# Side-chain swaps in a minibinder against a LuxR family regulator

This site on a LuxR family transcriptional regulator posed a mixed chemical problem. Its exposed hydrophobic side chains lay among lysines, arginines, acids and open loop backbone, so a binder had to cover greasy surface without stranding the polar groups beside it.

Target sequence: MYKLAITDDHEIFLRGLEKLLAAASDLEVAGSFVDGHSLLRSLPDLSIDVLLLDIQLPDFHPEELLMEIRKLRSELPILYLTMFRGTRILRRLEKHQIQGYILKDAAIEELKQAIERVARGESYFSPEIYLEEVGPGPNTVTTPQNKLPELLSPREYEILKMVCQEYSSSEIGEKLFLSKGTVDTHRRNILVKLGVNNTVGMVKFALQNGILHEED

Starting binder, 70 residues in two helices: SDDEDRIIERDNRIMRRVQRQHGPRLRRVFDRFDNGEISAAEFDRLFRRVLRDIYADYLVARAAADAAAQ

Predicted structure:
Amino acid sequence: MYKLAITDDHEIFLRGLEKLLAAASDLEVAGSFVDGHSLLRSLPDLSIDVLLLDIQLPDFHPEELLMEIRKLRSELPILYLTMFRGTRILRRLEKHQIQGYILKDAAIEELKQAIERVARGESYFSPEIYLEEVGPGPNTVTTPQNKLPELLSPREYEILKMVCQEYSSSEIGEKLFLSKGTVDTHRRNILVKLGVNNTVGMVKFALQNGILHEED
Amino acid sequence: SDDEDRIIERDNRIMRRVQRQHGPRLRRVFDRFDNGEISAAEFDRLFRRVLRDIYADYLVARAAADAAAQ
Repeated sequence: MYKLAITDDHEIFLRGLEKLLAAASDLEVAGSFVDGHSLLRSLPDLSIDVLLLDIQLPDFHPEELLMEIRKLRSELPILYLTMFRGTRILRRLEKHQIQGYILKDAAIEELKQAIERVARGESYFSPEIYLEEVGPGPNTVTTPQNKLPELLSPREYEILKMVCQEYSSSEIGEKLFLSKGTVDTHRRNILVKLGVNNTVGMVKFALQNGILHEED
Repeated sequence: SDDEDRIIERDNRIMRRVQRQHGPRLRRVFDRFDNGEISAAEFDRLFRRVLRDIYADYLVARAAADAAAQ
């Protein structure tokens, strides 16, 4: 049983999430807030395992609210909710150590899985958020040379190796039993994690970091 | 930057306006679920459809705002 709080300035969306989550036997909504100030007033006394937080609230810049939350609850897992895909504010938050984000229109089963992962101390980043804004990015994440395996999931690493072997997304999908669209989603997540803008950037990164060693 | 912050805030205002325009649709989906007319699975599907329509309308409104700013 995980206890949640939800903060979103759209009361109807809050009611919708509460109803959908009430059907889940392993989740309880312990609080709902319509702005950042009401959340912060309650947070010291609120017994929750995960905070679901709208990325854009009317009374705080997102980075400022994150700082205030961390002053009160330094280790509280936060799963950000957003209607926006590929916005600059998501990129700003990624510069901080955040646990995840998910689209507000995600299927309820995806939302439940994201909540459970974040509550356990894992991360969840919806791949669909970047599908419409992948391109020349203003932010390049500097990746320490010796931390690459910790950046990519096993599936992402597998796909990166195939990209470096010049397989197309369709060919990768055939080999991994994934749709082309799913492969493209993984490739976009890899671009973000590596801080590169295109396939050439992925291959250059892999070469510079020794990823292309042959495997038996 | 101050320019990025202004665009982010504009886009938030657009999204909030579009969400309010769809409030009656969401209320009707809630009423059907509360009255027992639809299952939880149907509620999830209809709720998500409204949210996706909100995003589509937001994109149209954002594109119009982008064009006006040029």

All structures and binding outcomes here were estimated by computation, and none was measured.

In the starting model, binder F30, F43 and F47 lay against the target helix bearing I12, F13, G16, K19 and L20. Binder M15, I54, Y55 and Y58 covered the target's M83–R85 loop, while binder R48, L51 and R52 met its K104–A107 loop. Each variant was compared with its parent, the best design at the time, and its swaps were kept only if it improved on that design.

## 1. L51->T + Y55->M + L59->F

Modelling L51->T + Y55->M + L59->F suggested far poorer binding. In the parent's second helix, L51 had rested against target F13, M83, K104 and D105. Binder Y55 had hydrogen-bonded to target E132, which binder L59 only grazed. The variant could not be placed reliably, so its contacts were unknown.

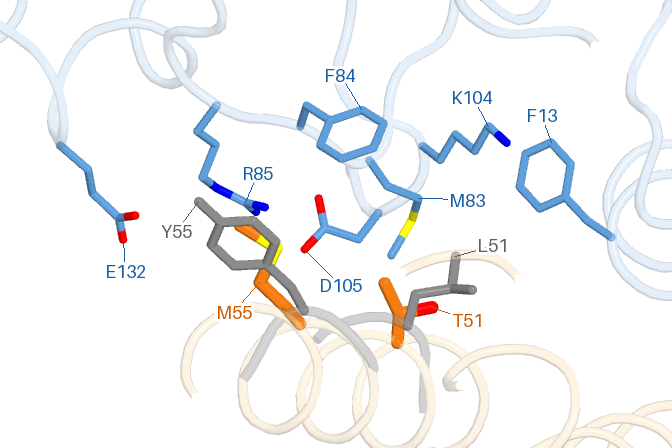
L51->T + Y55->M laid onto the parent's pose near target F13, M83 and E132, with old side chains gray, new ones orange and target residues blue. Here and below, any dashes link polar atoms that lie close in one sampled model; a bond that most other predictions lack is treated as absent in the text.

## 2. E4->G + L51->R + Y55->G

With E4->G + L51->R + Y55->G applied, predicted binding was greatly reduced, and no dependable pose emerged. The glycines removed side chains that had met target R88, M83 and R85, and may have loosened the helices. Arginine also brought a charge to a largely hydrophobic spot.

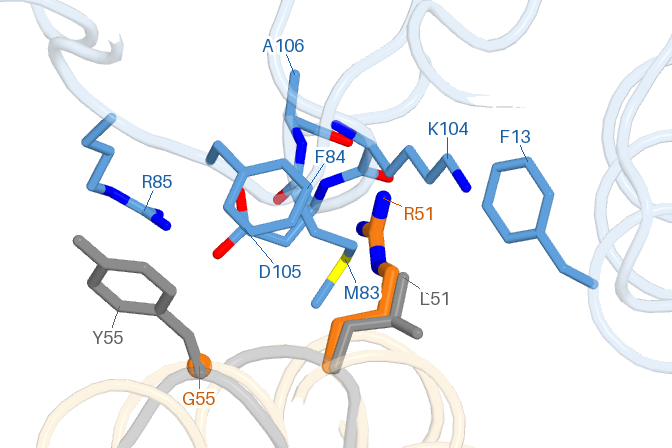
L51->R + Y55->G laid onto the parent's pose near target F13, M83, R85 and K104.

## 3. D44->N + F47->Y + R52->L

D44->N + F47->Y + R52->L was a predicted regression from the parent. Binder F47 had touched target F13, G16 and L20, whereas tyrosine kept only F13. Binder N44 scarcely reached target L20 and I108, and binder L52 traded the salt bridge to target D105 for contact with V200. Any of these second-helix changes could have been responsible.

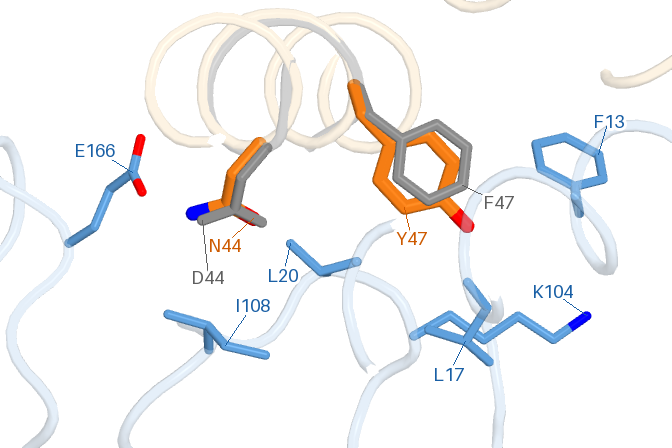
D44->N + F47->Y near target F13, L20 and I108, with the parent laid onto the new pose.

## 4. N12->A + D53->A

The computed outcome of N12->A + D53->A was an improvement, and this variant became the parent. In the first helix, alanine 12 stayed against target Q56 but gave up the hydrogen bond to it and the contact with target F84. Binder position 53 had no steady partner before or after. The contacts did not explain the gain, though alanine's preference for helices may have contributed.

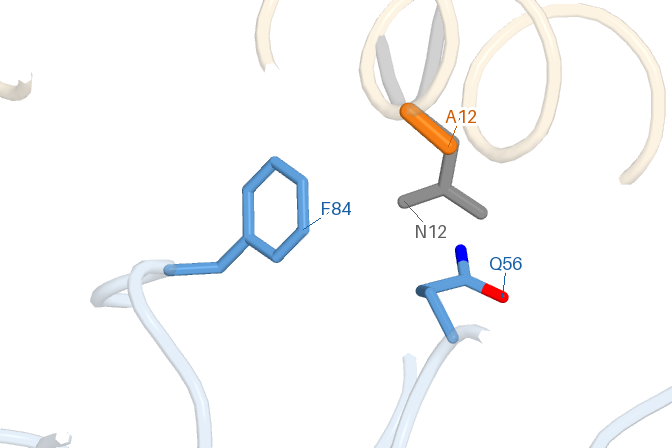
N12->A beside target Q56 and F84, with the parent laid onto the new pose.

## 5. L26->A + D44->N + A53->D

Modelling L26->A + D44->N + A53->D suggested much poorer binding. The parent's D44 had hydrogen-bonded to the backbone of target I108, but in the shifted pose asparagine touched only target L20. Binder A26 still met target I12, and position 53 remained without a partner. The lost backbone bond was a plausible cost, although it was not isolated.

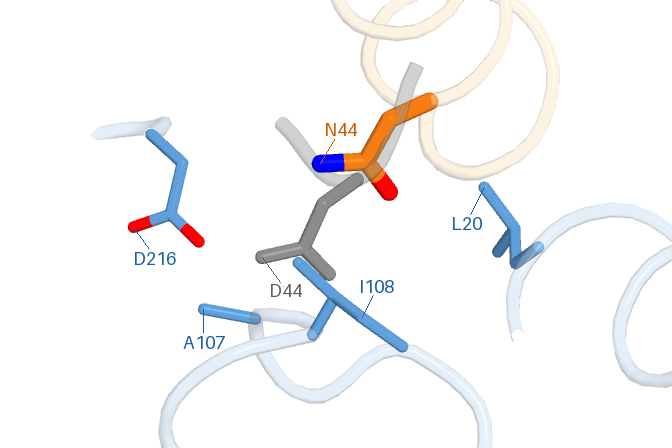
D44->N with target L20, A107 and I108.

## 6. R62->Y

With R62->Y applied, expected binding fell sharply. This arginine, late in the second helix, had formed a salt bridge with target E133, while tyrosine lay against target P136. The binder moved and found new polar contacts, but its D44 lost the bond to target I108 and its R52 lost the salt bridge to target D105. The charge at 62 may have helped set the pose.

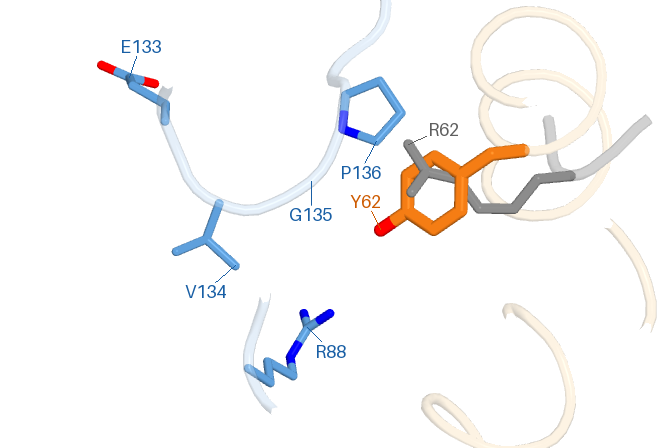
R62->Y with target E133 and P136.

## 7. D11->N + L26->M + A53->D

D11->N + L26->M + A53->D was a predicted improvement on the parent and was carried forward, restoring the original D53. Methionine 26 settled against target I12, which leucine had only brushed. Binder position 11 still just grazed target F84, and 53 made no steady contact. As the pose shifted, binder F43 gained target K19 and binder F47 gained target L20, though the salt bridge to target D105 was lost. Closer hydrophobic packing may have helped, but no single swap could be credited.

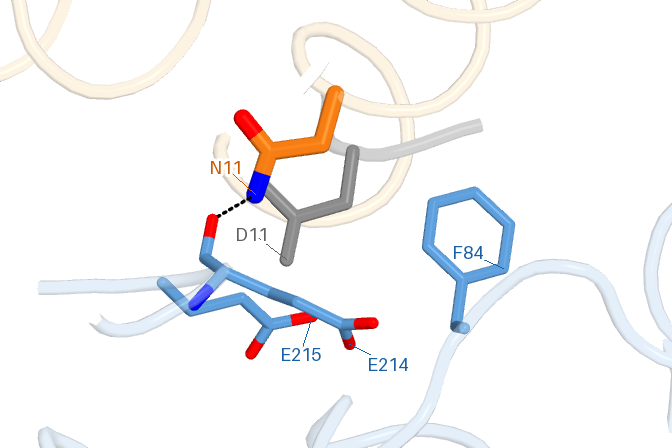
D11->N with target F84, E214 and E215.

## 8. M26->F

The modelled outcome of M26->F was better binding, making this the new parent. Methionine had met target I12, and the ring at this first-helix position reached target H10 as well. The pose adjusted, with binder F47 moving from target L20 to L17. A broad, rigid ring probably covered the histidine and isoleucine better than a flexible chain.

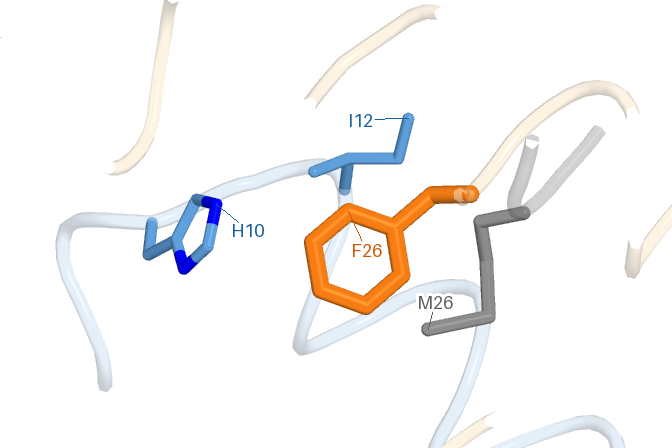
M26->F with target H10 and I12.

## 9. F43->L + F47->L + R52->V

Calculations on F43->L + F47->L + R52->V pointed to far weaker binding. Binder position 43 lost target G16 and K19, position 47 exchanged target L17 for I12, and position 52 left target D105 for K204 and Q208 as the pose moved. Glycine leaves a hollow on a helix face, and the two rings may have filled the space around target G16 better than leucines.

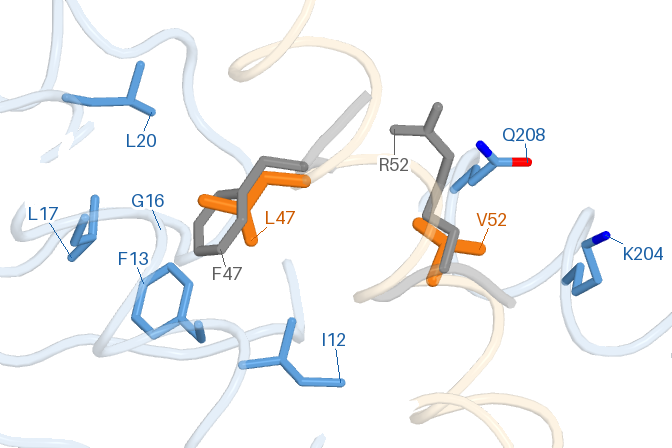
F47->L + R52->V with target I12, F13, G16, K204 and Q208.

## 10. M15->V + F26->Q + F47->M

With M15->V + F26->Q + F47->M applied, predicted binding was greatly reduced. Binder V15 retained target M83 and F84, and binder Q26 hydrogen-bonded to target H10. Methionine 47, however, lost target F13, G16 and L17 and only skimmed I12. The new hydrogen bond apparently did not compensate for the missing aromatic packing.

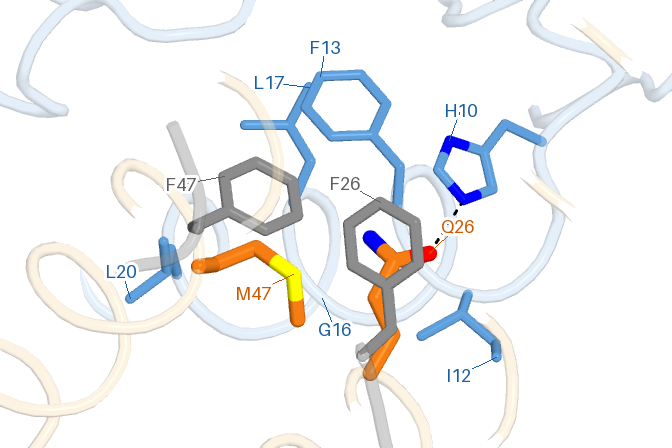
F26->Q + F47->M with target H10, I12, F13, G16 and L17.

## 11. D44->W

D44->W was a computed step back from the parent. Tryptophan kept target L20 and I108 and added L17, but its hydrogen bond went to the backbone of target A106 instead of I108. Binder F30 and F43 both lost target K19. The bulky ring may have disturbed its neighbours, and it could not accept a hydrogen bond as the carboxylate could.

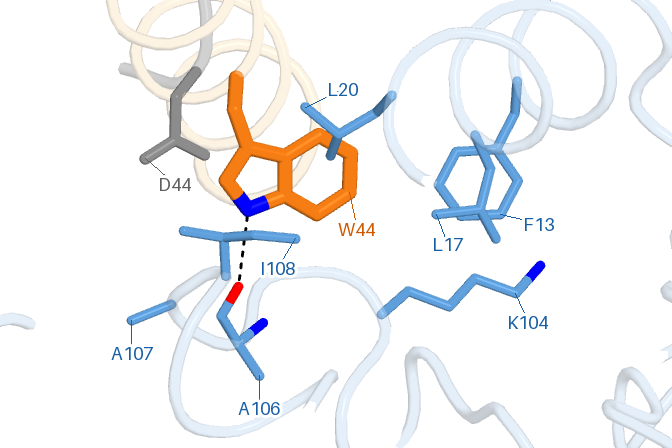
D44->W with target L17, L20, A106 and I108.

## 12. D44->E

The predicted outcome of D44->E was essentially no change, so the parent kept D44. Glutamate preserved the contacts with target L20 and I108, including the backbone bond. Set beside asparagine and tryptophan, it suggested that the acidic group mattered more than its exact reach.

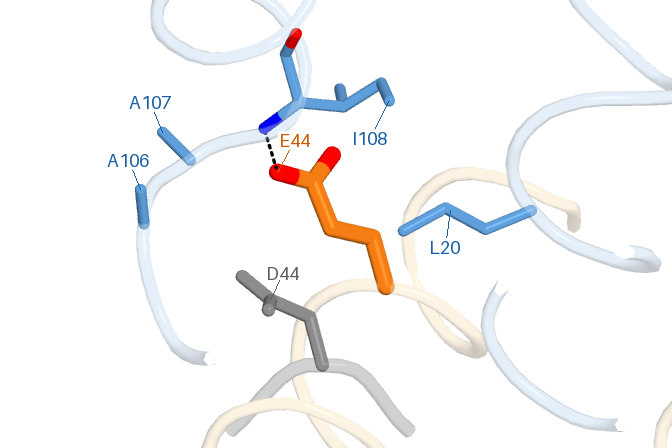
D44->E with target L20 and I108.

## 13. D34->E + L51->F + A56->S

Modelling D34->E + L51->F + A56->S suggested far poorer binding. Binder E34 kept the salt bridge to target K19. Binder F51 held leucine's partners and added target K104, and binder S56 reached target L207. These contacts did not account for the drop. Crowding at 51 was one possibility, since binder F43 lost target K19 and binder F47 lost target L17.

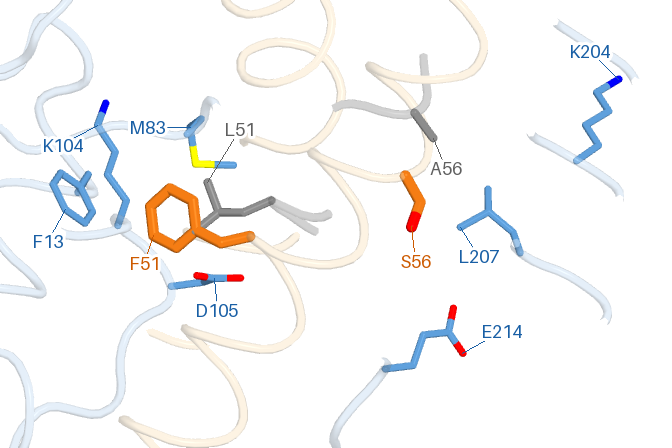
L51->F + A56->S with target F13, M83, K104, D105 and L207.

## 14. I8->V + D34->E + F43->Y

With I8->V + D34->E + F43->Y applied, expected binding was reduced. Binder I8 had rested on target I89, whereas valine only brushed target Q56 in the shifted pose. Binder E34 again kept its salt bridge, while binder Y43 held target G16 and L20 but lost K19. Either the shorter side chain or the added hydroxyl could have contributed.

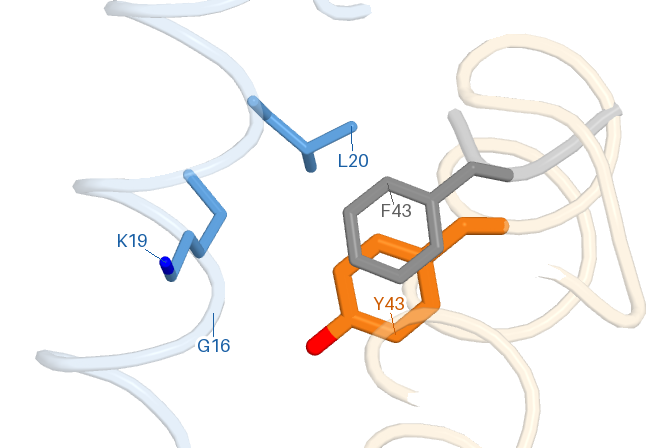
F43->Y with target G16, K19 and L20.

## 15. F43->Y + L51->A

F43->Y + L51->A was a large predicted regression. Tyrosine again lost target K19, and alanine kept target M83 and D105 but no longer reached F13. Binder F26 also came away from target I12. The fall was steeper than in the previous variant, which shared Y43, hinting that shrinking L51 was costly.

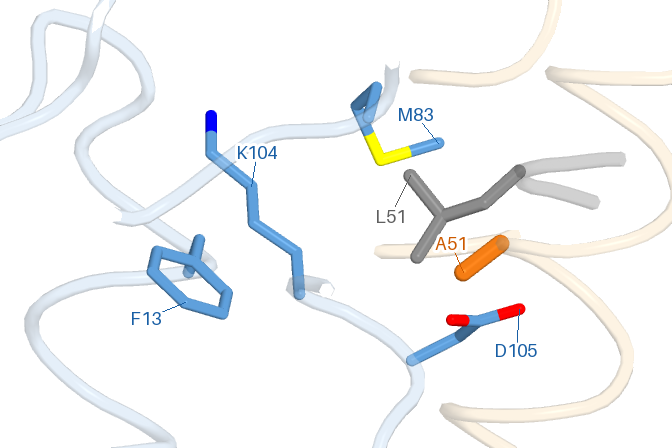
L51->A with target F13, M83, K104 and D105.

## 16. E4->L + Q19->N + R48->T

The computed outcome of E4->L + Q19->N + R48->T was a large loss of binding. In the first helix, positions 4 and 19 still met target R88 and H10, respectively. Binder R48 had stretched along target D105, A106 and A107, but threonine reached only D105. That reduced loop coverage was the likeliest cause, though it was not tested alone.

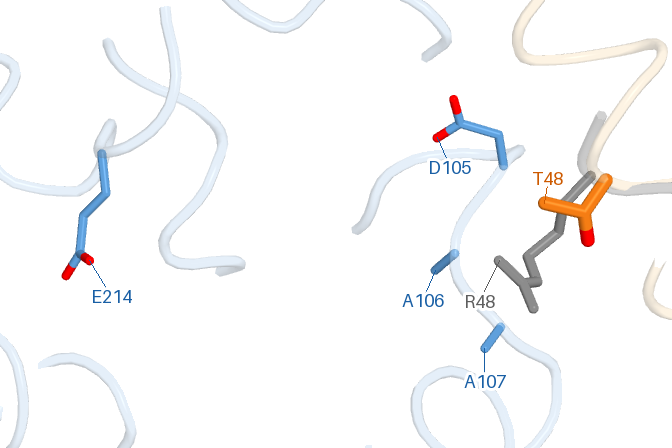
R48->T with target D105, A106 and A107.

## The resulting design and the target's preferences

The best design was variant 8, which carried D11->N + N12->A + L26->F relative to the start and was predicted to bind far better.

Final sequence: SDDEDRIIERNARIMRRVQRQHGPRFRRVFDRFDNGEISAAEFDRLFRRVLRDIYADYLVARAAADAAAQ

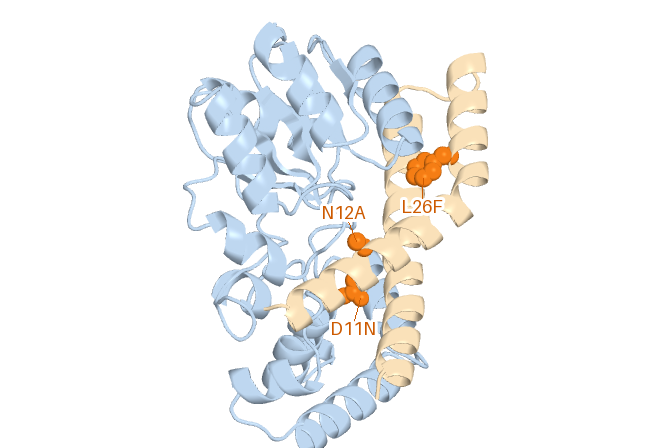
The final complex, with the target pale blue, the binder pale orange and side chains that differ from the start shown as orange spheres.

The predictions favored phenylalanines at binder positions 26, 43 and 47, covering the target from H10 to L20 alongside the unvaried binder F30. Only F26 was supported by a single swap. They also favored leucine at 51 against target F13 and M83, since every variant with a smaller, larger or charged residue there fared far worse, always in company with other swaps.

Around this hydrophobic centre, the models preferred an acid at binder position 44 for the backbone of target I108, and arginine at 62 near a target acid, E166 in the final model. More tentatively, they favored a long arginine at 48 along the target's D105–A107 loop. They argued against tryptophan at 44 and tyrosine at 62 and, on evidence from combined swaps, against shrinking the central rings or adding hydroxyls to them. Extra contacts were a poor guide to predicted binding when they displaced existing ones.